Target: Glutaredoxin domain-containing protein, from Rhodosorus marinus.

Target sequence: MARQVERKDEESIEEWIERVVKENAVVVYSKTYCPYCTMAKNEISAVRDVAGFKGAVIFEIDRMRDGNRIQQALAKKTGRRTVPNVFVNGKSVGGGDDVVRLSRTHKLSPMIRDAVSAVSVSA

Starting binder, an antibody Fv (H: is the heavy chain, L: the light chain, each numbered sequentially): VH: QVQLVQSGAEVKKPGSSVKVSCKASGGSFSRLLLSWVRQAPGQGLEWMGRIFPLFDITNYAQKFQGRVTITADKSTSTAYMELSSLRSEDTAVYYCAREVFSREYDTLTIDYWGQGTLVTVSS VL: DIQMTQSPSSVSASVGDRVTITCRASQGNLNRLAWYQQTPGKAPKLLIYAASNLQSGVPSRFSGSGSGTDFTLTISSLQPEDFATYYCQQFPGDPGTFGPGTKVDIK

Predicted starting complex, target first:
Amino acid sequence: MARQVERKDEESIEEWIERVVKENAVVVYSKTYCPYCTMAKNEISAVRDVAGFKGAVIFEIDRMRDGNRIQQALAKKTGRRTVPNVFVNGKSVGGGDDVVRLSRTHKLSPMIRDAVSAVSVSA
Amino acid sequence: QVQLVQSGAEVKKPGSSVKVSCKASGGSFSRLLLSWVRQAPGQGLEWMGRIFPLFDITNYAQKFQGRVTITADKSTSTAYMELSSLRSEDTAVYYCAREVFSREYDTLTIDYWGQGTLVTVSS
Amino acid sequence: DIQMTQSPSSVSASVGDRVTITCRASQGNLNRLAWYQQTPGKAPKLLIYAASNLQSGVPSRFSGSGSGTDFTLTISSLQPEDFATYYCQQFPGDPGTFGPGTKVDIK
Repeated sequence: MARQVERKDEESIEEWIERVVKENAVVVYSKTYCPYCTMAKNEISAVRDVAGFKGAVIFEIDRMRDGNRIQQALAKKTGRRTVPNVFVNGKSVGGGDDVVRLSRTHKLSPMIRDAVSAVSVSA
Repeated sequence: QVQLVQSGAEVKKPGSSVKVSCKASGGSFSRLLLSWVRQAPGQGLEWMGRIFPLFDITNYAQKFQGRVTITADKSTSTAYMELSSLRSEDTAVYYCAREVFSREYDTLTIDYWGQGTLVTVSS
Repeated sequence: DIQMTQSPSSVSASVGDRVTITCRASQGNLNRLAWYQQTPGKAPKLLIYAASNLQSGVPSRFSGSGSGTDFTLTISSLQPEDFATYYCQQFPGDPGTFGPGTKVDIK
């Protein structure tokens, strides 16, 4: 079960996405059967050199009743219709290819470090 | 080009289990998305479940949840499907198959099938 | 769960005939529909993916159309090798459900 990241009764899908990506260092919108989603999640889970980072908040939207509506809202917000859709420090970093590129160019860990710091301060 | 070669036909008694193997070649086994589909004599196709061997991620159709176990052995490039508590209505040809994800269309299809394994359940 | 229907359940046709097979999903599936051909004694073969896209190596006489809940597979000029059963499969979120099949008999 994800932390207390569930959508509130009065909260639109768009408001929920805005809140969740702001409140959490790394958020991944994913489907369980998508190989690119699995690659992104694996690259993120391999980040071990950031103190206080406990992994991404992951939404498997193929298992959620509102999954198609969530994907449509993400497309409107980011211009990306596909999964995975990855946010670090409240900002869209793209899909699976983008996460792999950030990891291979040694930019992923620093970005996650900044994100962890930002979430700790704003709490 | 991937090739999927399945184990031979089996005759089983009611109440027993069967384990069918599917050896993959011609690709990166751990990155394949492998599924199992069965077909009773004269009947249609039933999707049973899938495995993504790289992360040992499985998904099962609700009908088979609790009776089916899908596993993979990366060292031998072989997937397995085990069906327990066999009944006469489990008599079928069991296919392993490769699922492919289309990023462009956000869909999953089966583009290659093994030769099938007949499992007969009789007293 | 999404239920799939196909019609007709069977059809008898002559070589050269145009054959149309329909598939209906109980809920919309974002055009994530595939068509498979299965000849007797063989494994199924992918024909059409994402409702209308022809799989590589499949003859151009096969085409798919439709959207939402209603989809068709058309064989523009039936050939002797097209004697088979045809299945649709939908994919909304979790792995989809196959339709019950349509048997095409060649006279």

Every structure and every binding outcome below is computed by a model; nothing here was measured at the bench.

Step 1: H:F55Y

Scored the H:F55Y variant; predicted beneficial, by a plain margin. H:55 sits in CDR-H2, facing the target helix that runs through T38, M39 and N42. In the parent, the phenylalanine rests against T38 and N42. The new tyrosine keeps N42 and trades T38 for M39, so the position stays in contact with the same helix. Tyrosine keeps the aromatic ring and adds a polar hydroxyl, which probably suits a patch that mixes greasy M39 with polar N42. The swap is carried forward, and H:Y55 is part of the parent from here on.

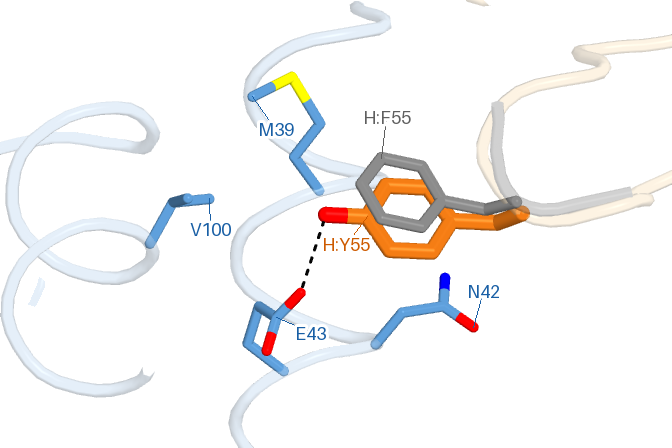
Close-up of H:F55Y with the old side chain in gray, the new one in orange and target residues M39, N42, E43 and V100 in blue. The close-ups each come from a single predicted structure, whose polar contacts are dashed; the text goes by what most predictions agree on, which may be fewer bonds.

Step 2: H:D106N

What is modeled in this case is H:D106N, and it appears to impair binding to the target severely. H:106 is in CDR-H3. In the parent, its aspartate forms a salt bridge with the target's K31 and packs against that same lysine, while its backbone hydrogen-bonds to Y33. With asparagine there, the model no longer settles on a pose it trusts, so there are no new contacts to read. The two side chains are nearly the same size, but asparagine has no charge and can't pair with K31 as a salt bridge. That lost charge is the likely reason for the drop. The parent stays as it was, aspartate included.

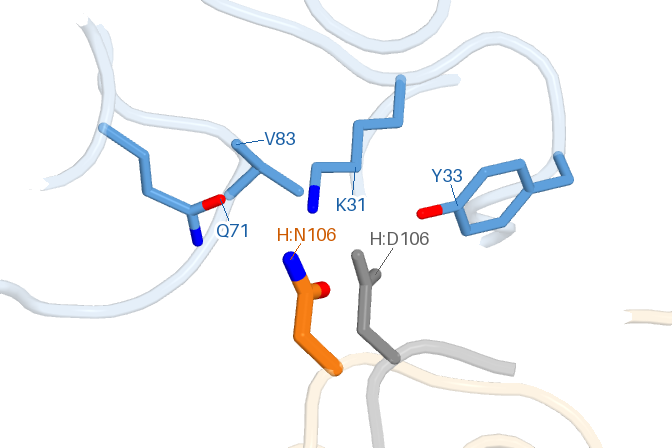
Close-up of H:D106N with target residues K31, Y33, Q71 and V83.

Step 3: H:D106E with L:N31Y

The sequence containing H:D106E and L:N31Y is predicted to bind the target much more tightly. The first swap revisits the CDR-H3 acid; the second is in CDR-L1. Glutamate at H:106 keeps the salt bridge with K31 and the backbone hydrogen bond to Y33. Its side chain also hydrogen-bonds to Q71 and to the backbone of V83, and it packs on T82. Glutamate carries the same charge as aspartate on a longer side chain, which plausibly lets it reach more of the target. L:31 shows no steady target contact either before or after, so the contacts point to H:E106, but the two swaps are never tried apart and the credit can't be split for certain. Both join the parent.

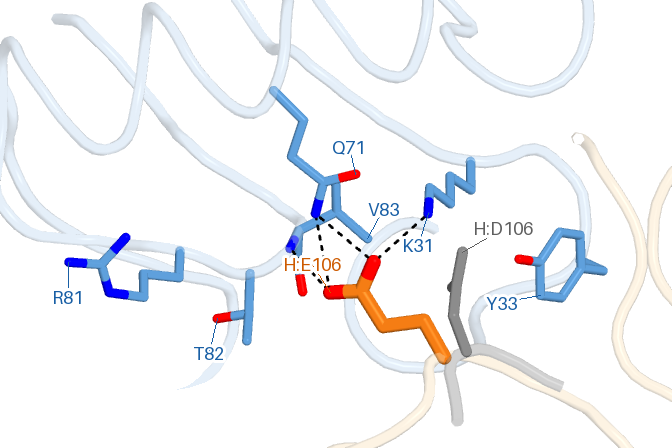
Close-up of H:D106E with target residues K31, Y33, Q71, R81, T82 and V83.

Step 4: H:F52I

Scored the H:F52I variant; predicted strongly detrimental. H:52 is in CDR-H2, and in the parent its phenylalanine packs on P35, T38 and M39 of the target. Isoleucine holds on to P35 only. Over in CDR-H3, H:E106 picks up packing on K31 but gives up T82. Both side chains are hydrophobic, so greasiness alone isn't enough here; the inference is that isoleucine, smaller and without a ring, covers too little of this surface. Phenylalanine stays in the parent.

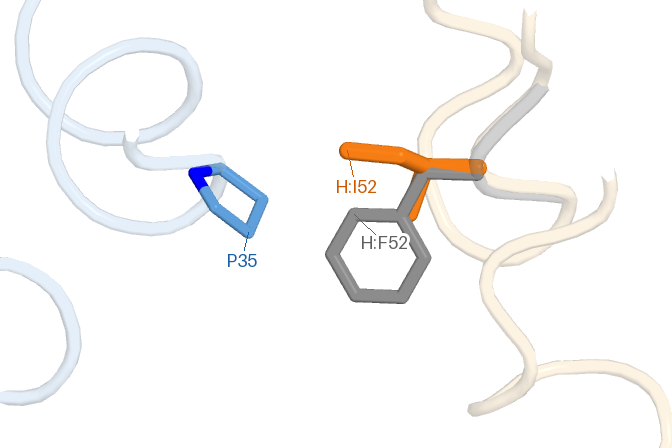
Close-up of H:F52I with target residue P35.

Step 5: L:P92L with L:G93D

What is modeled in this case is L:P92L plus L:G93D, and it appears to impair binding to the target, by a plain margin. Both positions are in CDR-L3, and neither has a steady target contact in the parent. Afterwards L:L92 still has none, and L:D93 only grazes R63. An acid near an arginine sounds attractive on paper, but no salt bridge shows up in the model. L:R32 even gains a hydrogen bond to Y33, so the contacts don't explain the loss, and nothing here says which swap is to blame. The parent keeps its proline and glycine.

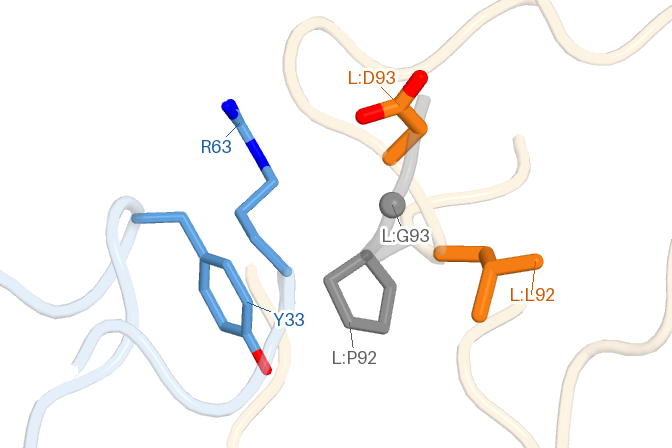
Close-up of L:G93D and L:P92L with target residues Y33 and R63.

Step 6: H:L108Q with L:D94T

The sequence containing H:L108Q and L:D94T is predicted to bind the target far more loosely. H:108 is in CDR-H3, where the parent's leucine packs on the target's Y33. Glutamine replaces that packing with a hydrogen bond to the Y33 backbone. In CDR-L3, L:D94 has only a marginal touch on R63, and threonine has no steady contact at all. H:E106 also loses its packing on T82. A likely reading is that a polar side chain is a poor trade for a greasy one against Y33's aromatic ring, though two swaps are mixed together here. Neither is kept.

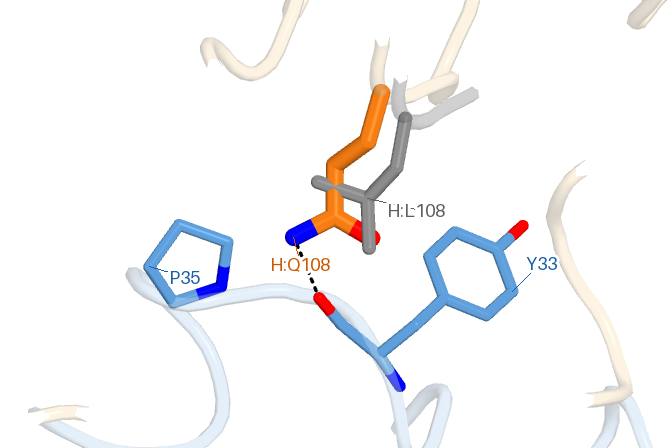
Close-up of H:L108Q with target residues Y33 and P35.

Step 7: H:T107W with H:T109A

Scored the H:T107W and H:T109A variant; predicted strongly detrimental. These CDR-H3 positions flank H:108. In the parent, H:T107 just brushes Y33 and H:T109 has no steady contact; after the swaps, neither position has one. What changes is the pose as a whole. H:F52 loses T38, H:Y55 loses N42 and H:F101 loses Y33, while H:R50 gains a hydrogen bond to the Y33 backbone and packing on P35, and H:I57 also packs on P35. Tryptophan is much bulkier than threonine, so it may be what pushes the loop out of place, but the pair isn't separated. The parent keeps both threonines.

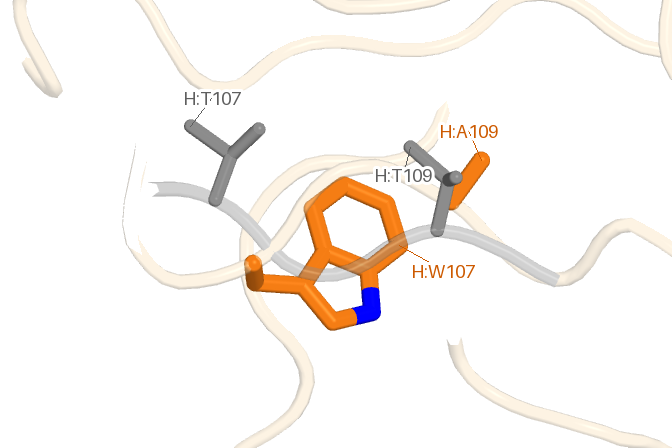
Close-up of H:T107W and H:T109A, with no target residue close enough to be drawn.

Step 8: H:F52R with H:L108I

What is modeled in this case is H:F52R plus H:L108I, and it appears to impair binding to the target, plainly though not drastically. At H:52, arginine drops the phenylalanine's packing on P35, T38 and M39. In return its side chain hydrogen-bonds to the backbone of T32 and Y33 and to T38. H:I108 packs on Y33 just as the leucine does. The new hydrogen bonds apparently don't repay the lost hydrophobic cover, although a share of the cost could come from H:108. The parent is unchanged.

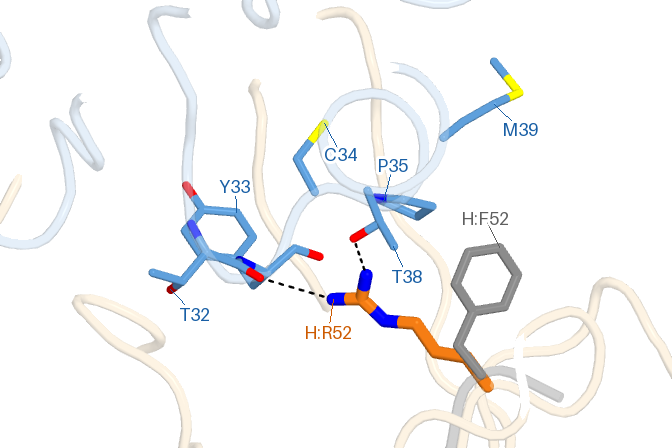
Close-up of H:F52R with target residues T32, Y33, C34, P35, T38 and M39.

Step 9: H:L33M with H:R103S

The sequence containing H:L33M and H:R103S is predicted to bind the target far more loosely. H:33 is in CDR-H1 and packs on P35 as leucine and as methionine alike. H:103, in CDR-H3, changes much more: the parent's arginine packs on Y36 and forms a salt bridge with D97, while serine only skims Y36 and T82. H:E106 gains packing on K31. Serine is short and uncharged, so losing the ion pair with D97 probably matters most, with the caveat that H:L33M came along. Both original residues stay.

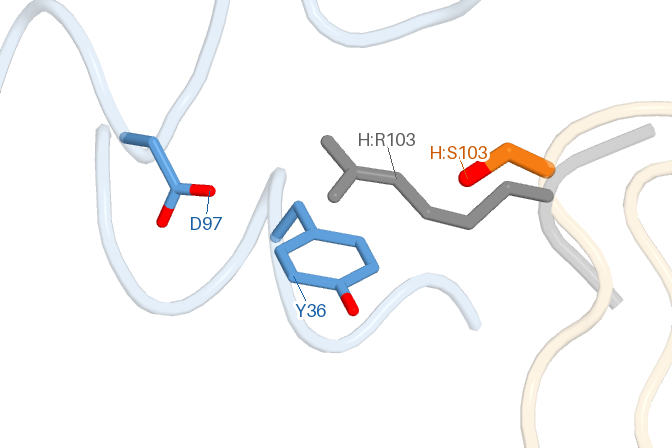
Close-up of H:R103S with target residues Y36 and D97.

Step 10: H:F101I

Scored the H:F101I variant; predicted strongly detrimental. H:101 is in CDR-H3, and the parent's phenylalanine packs along four target residues in a row: Y33, C34, P35 and Y36. With isoleucine, the model finds no pose it can stand behind, so the replacement's contacts can't be read. Isoleucine is hydrophobic but has no aromatic ring, and it is likely too small a stand-in at such a broad contact. Phenylalanine stays in the parent.

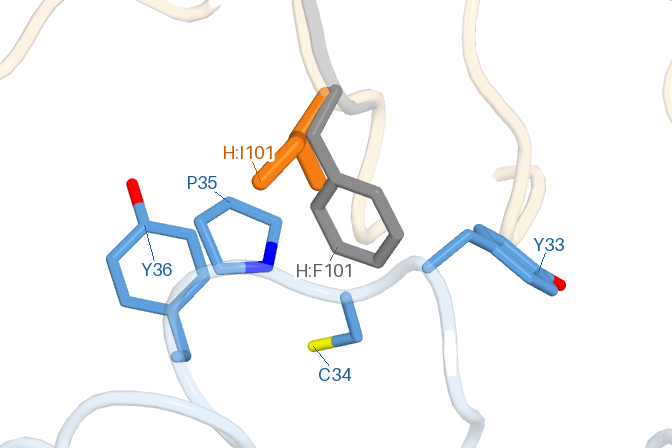
Close-up of H:F101I with target residues Y33, C34, P35 and Y36.

Step 11: L:R32L with L:F91L

The sequence containing L:R32L and L:F91L is predicted to bind the target more tightly, by a plain margin. L:32 is in CDR-L1 and L:91 in CDR-L3, and in the parent's pose neither has a steady target contact. Afterwards L:L32 still has none, but L:L91 packs on Y33. Removing a positive charge from the neighborhood of the target's K31 may help too, but the pair was scored together, so the gain belongs to both. The parent now carries both leucines.

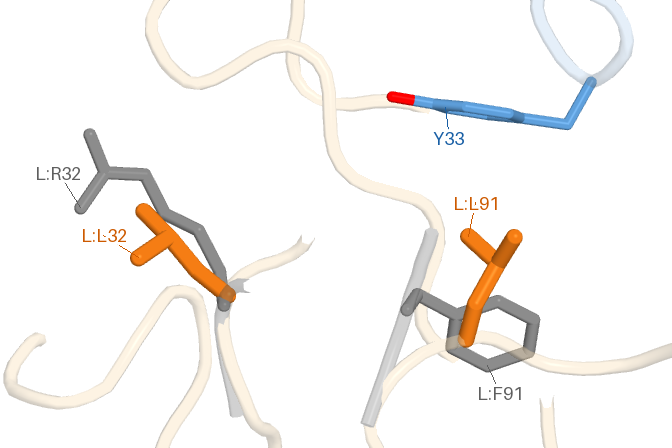
Close-up of L:F91L and L:R32L with target residue Y33.

Step 12: H:F52Y with L:Y31F

What is modeled in this case is H:F52Y plus L:Y31F, and it is expected to leave binding to the target about unaffected. At H:52, tyrosine keeps P35 and T38 but loses M39. In the current parent, L:Y31 packs on Y33 and hydrogen-bonds to D62; phenylalanine, which lacks the hydroxyl, has no steady contact. Contacts are lost on both chains without a matching drop in the prediction, and the contacts don't explain why. With no gain to bank, the parent stays put.

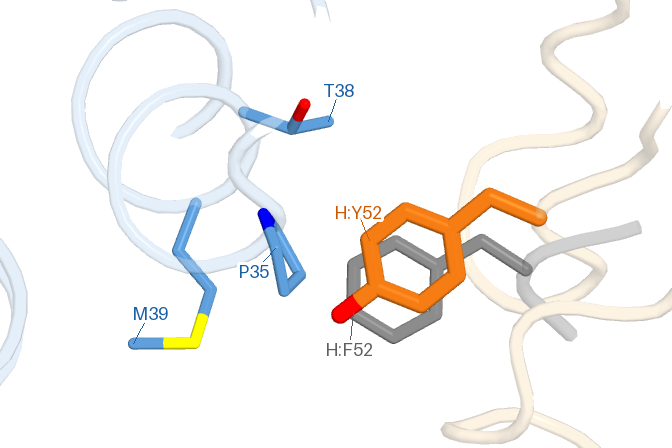
Close-up of H:F52Y with target residues P35, T38 and M39.

Step 13: L:D94T

Scored the L:D94T variant; predicted inconsequential. This CDR-L3 swap, seen earlier alongside H:L108Q, is now on its own. Aspartate and threonine both make just a fleeting contact with R63, so there is little to win or lose. It also suggests that H:L108Q caused most of the damage in that earlier pair, though the parent has changed since. Aspartate stays.

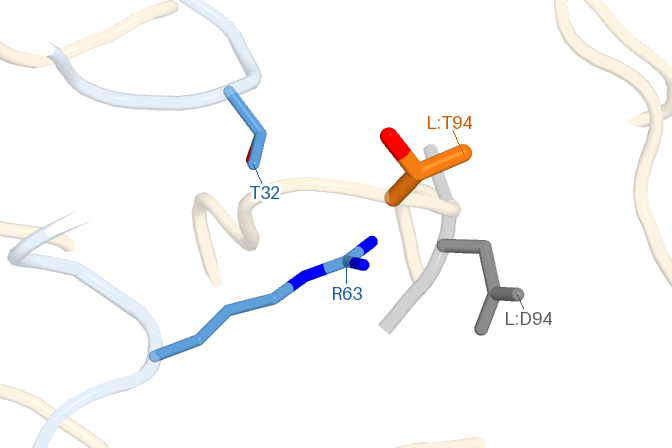
Close-up of L:D94T with target residues T32 and R63.

Step 14: H:F101Y with L:P92Y

The sequence containing H:F101Y and L:P92Y is predicted to bind the target more loosely, by a plain margin. H:Y101 keeps all four of the phenylalanine's packing partners, Y33, C34, P35 and Y36. L:Y92 merely grazes D62, where proline had no steady contact, and L:L91 loses its packing on Y33. That loss may be part of the cost, but the two swaps can't be told apart. Neither is kept.

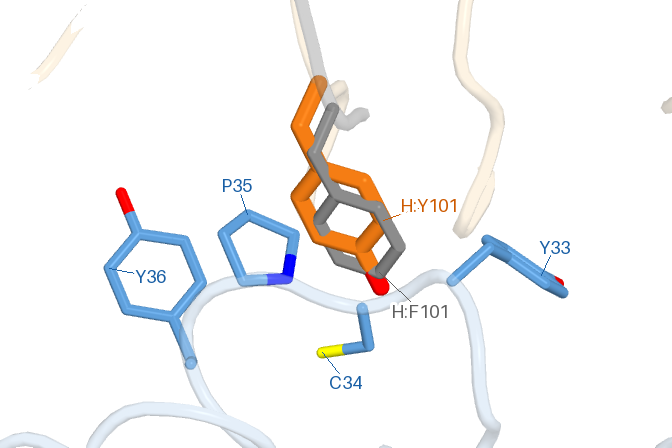
Close-up of H:F101Y with target residues Y33, C34, P35 and Y36.

Where it ends up

The best design is the parent from step 11, with H:F55Y, H:D106E, L:N31Y, L:R32L and L:F91L. It is predicted to bind far better than the start, and its modeled interface is a confident one. Whether it really binds is unknown.

Final binder: VH: QVQLVQSGAEVKKPGSSVKVSCKASGGSFSRLLLSWVRQAPGQGLEWMGRIFPLYDITNYAQKFQGRVTITADKSTSTAYMELSSLRSEDTAVYYCAREVFSREYETLTIDYWGQGTLVTVSS VL: DIQMTQSPSSVSASVGDRVTITCRASQGNLYLLAWYQQTPGKAPKLLIYAASNLQSGVPSRFSGSGSGTDFTLTISSLQPEDFATYYCQQLPGDPGTFGPGTKVDIK

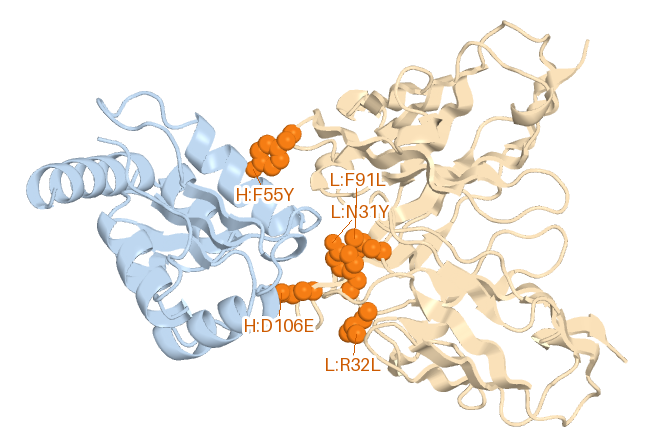
The whole final complex, target in pale blue and binder in pale orange, with the side chains that differ from the start as orange spheres.

What this target wants from a binder

The predictions favor a heavy chain that lays aromatic and greasy side chains over the stretch from Y33 to M39, with charges pinned at the edges. H:101 wants phenylalanine: isoleucine fails badly, and tyrosine comes out worse in a pair. H:52 wants an aromatic ring, since isoleucine alone is costly, arginine does poorly in a pair and tyrosine roughly holds level in one. H:55 prefers tyrosine to phenylalanine. H:108 should stay hydrophobic against Y33; glutamine looks like a bad choice, and isoleucine is unresolved.

For charge, H:106 needs an acid for K31, with glutamate apparently better than aspartate and neutral asparagine ruinous. H:103 seems to need arginine for D97, though serine was tried only alongside another swap. On the light chain, leucines at L:32 and L:91 are favored as a pair, tyrosine at L:31 arrived with a winning pair but isn't proven alone, and L:94 hardly matters. Avoid trading ring packing for a few hydrogen bonds, and be wary of altering H:107 and H:109 or L:92 and L:93, where the swaps tried all came in pairs that scored worse.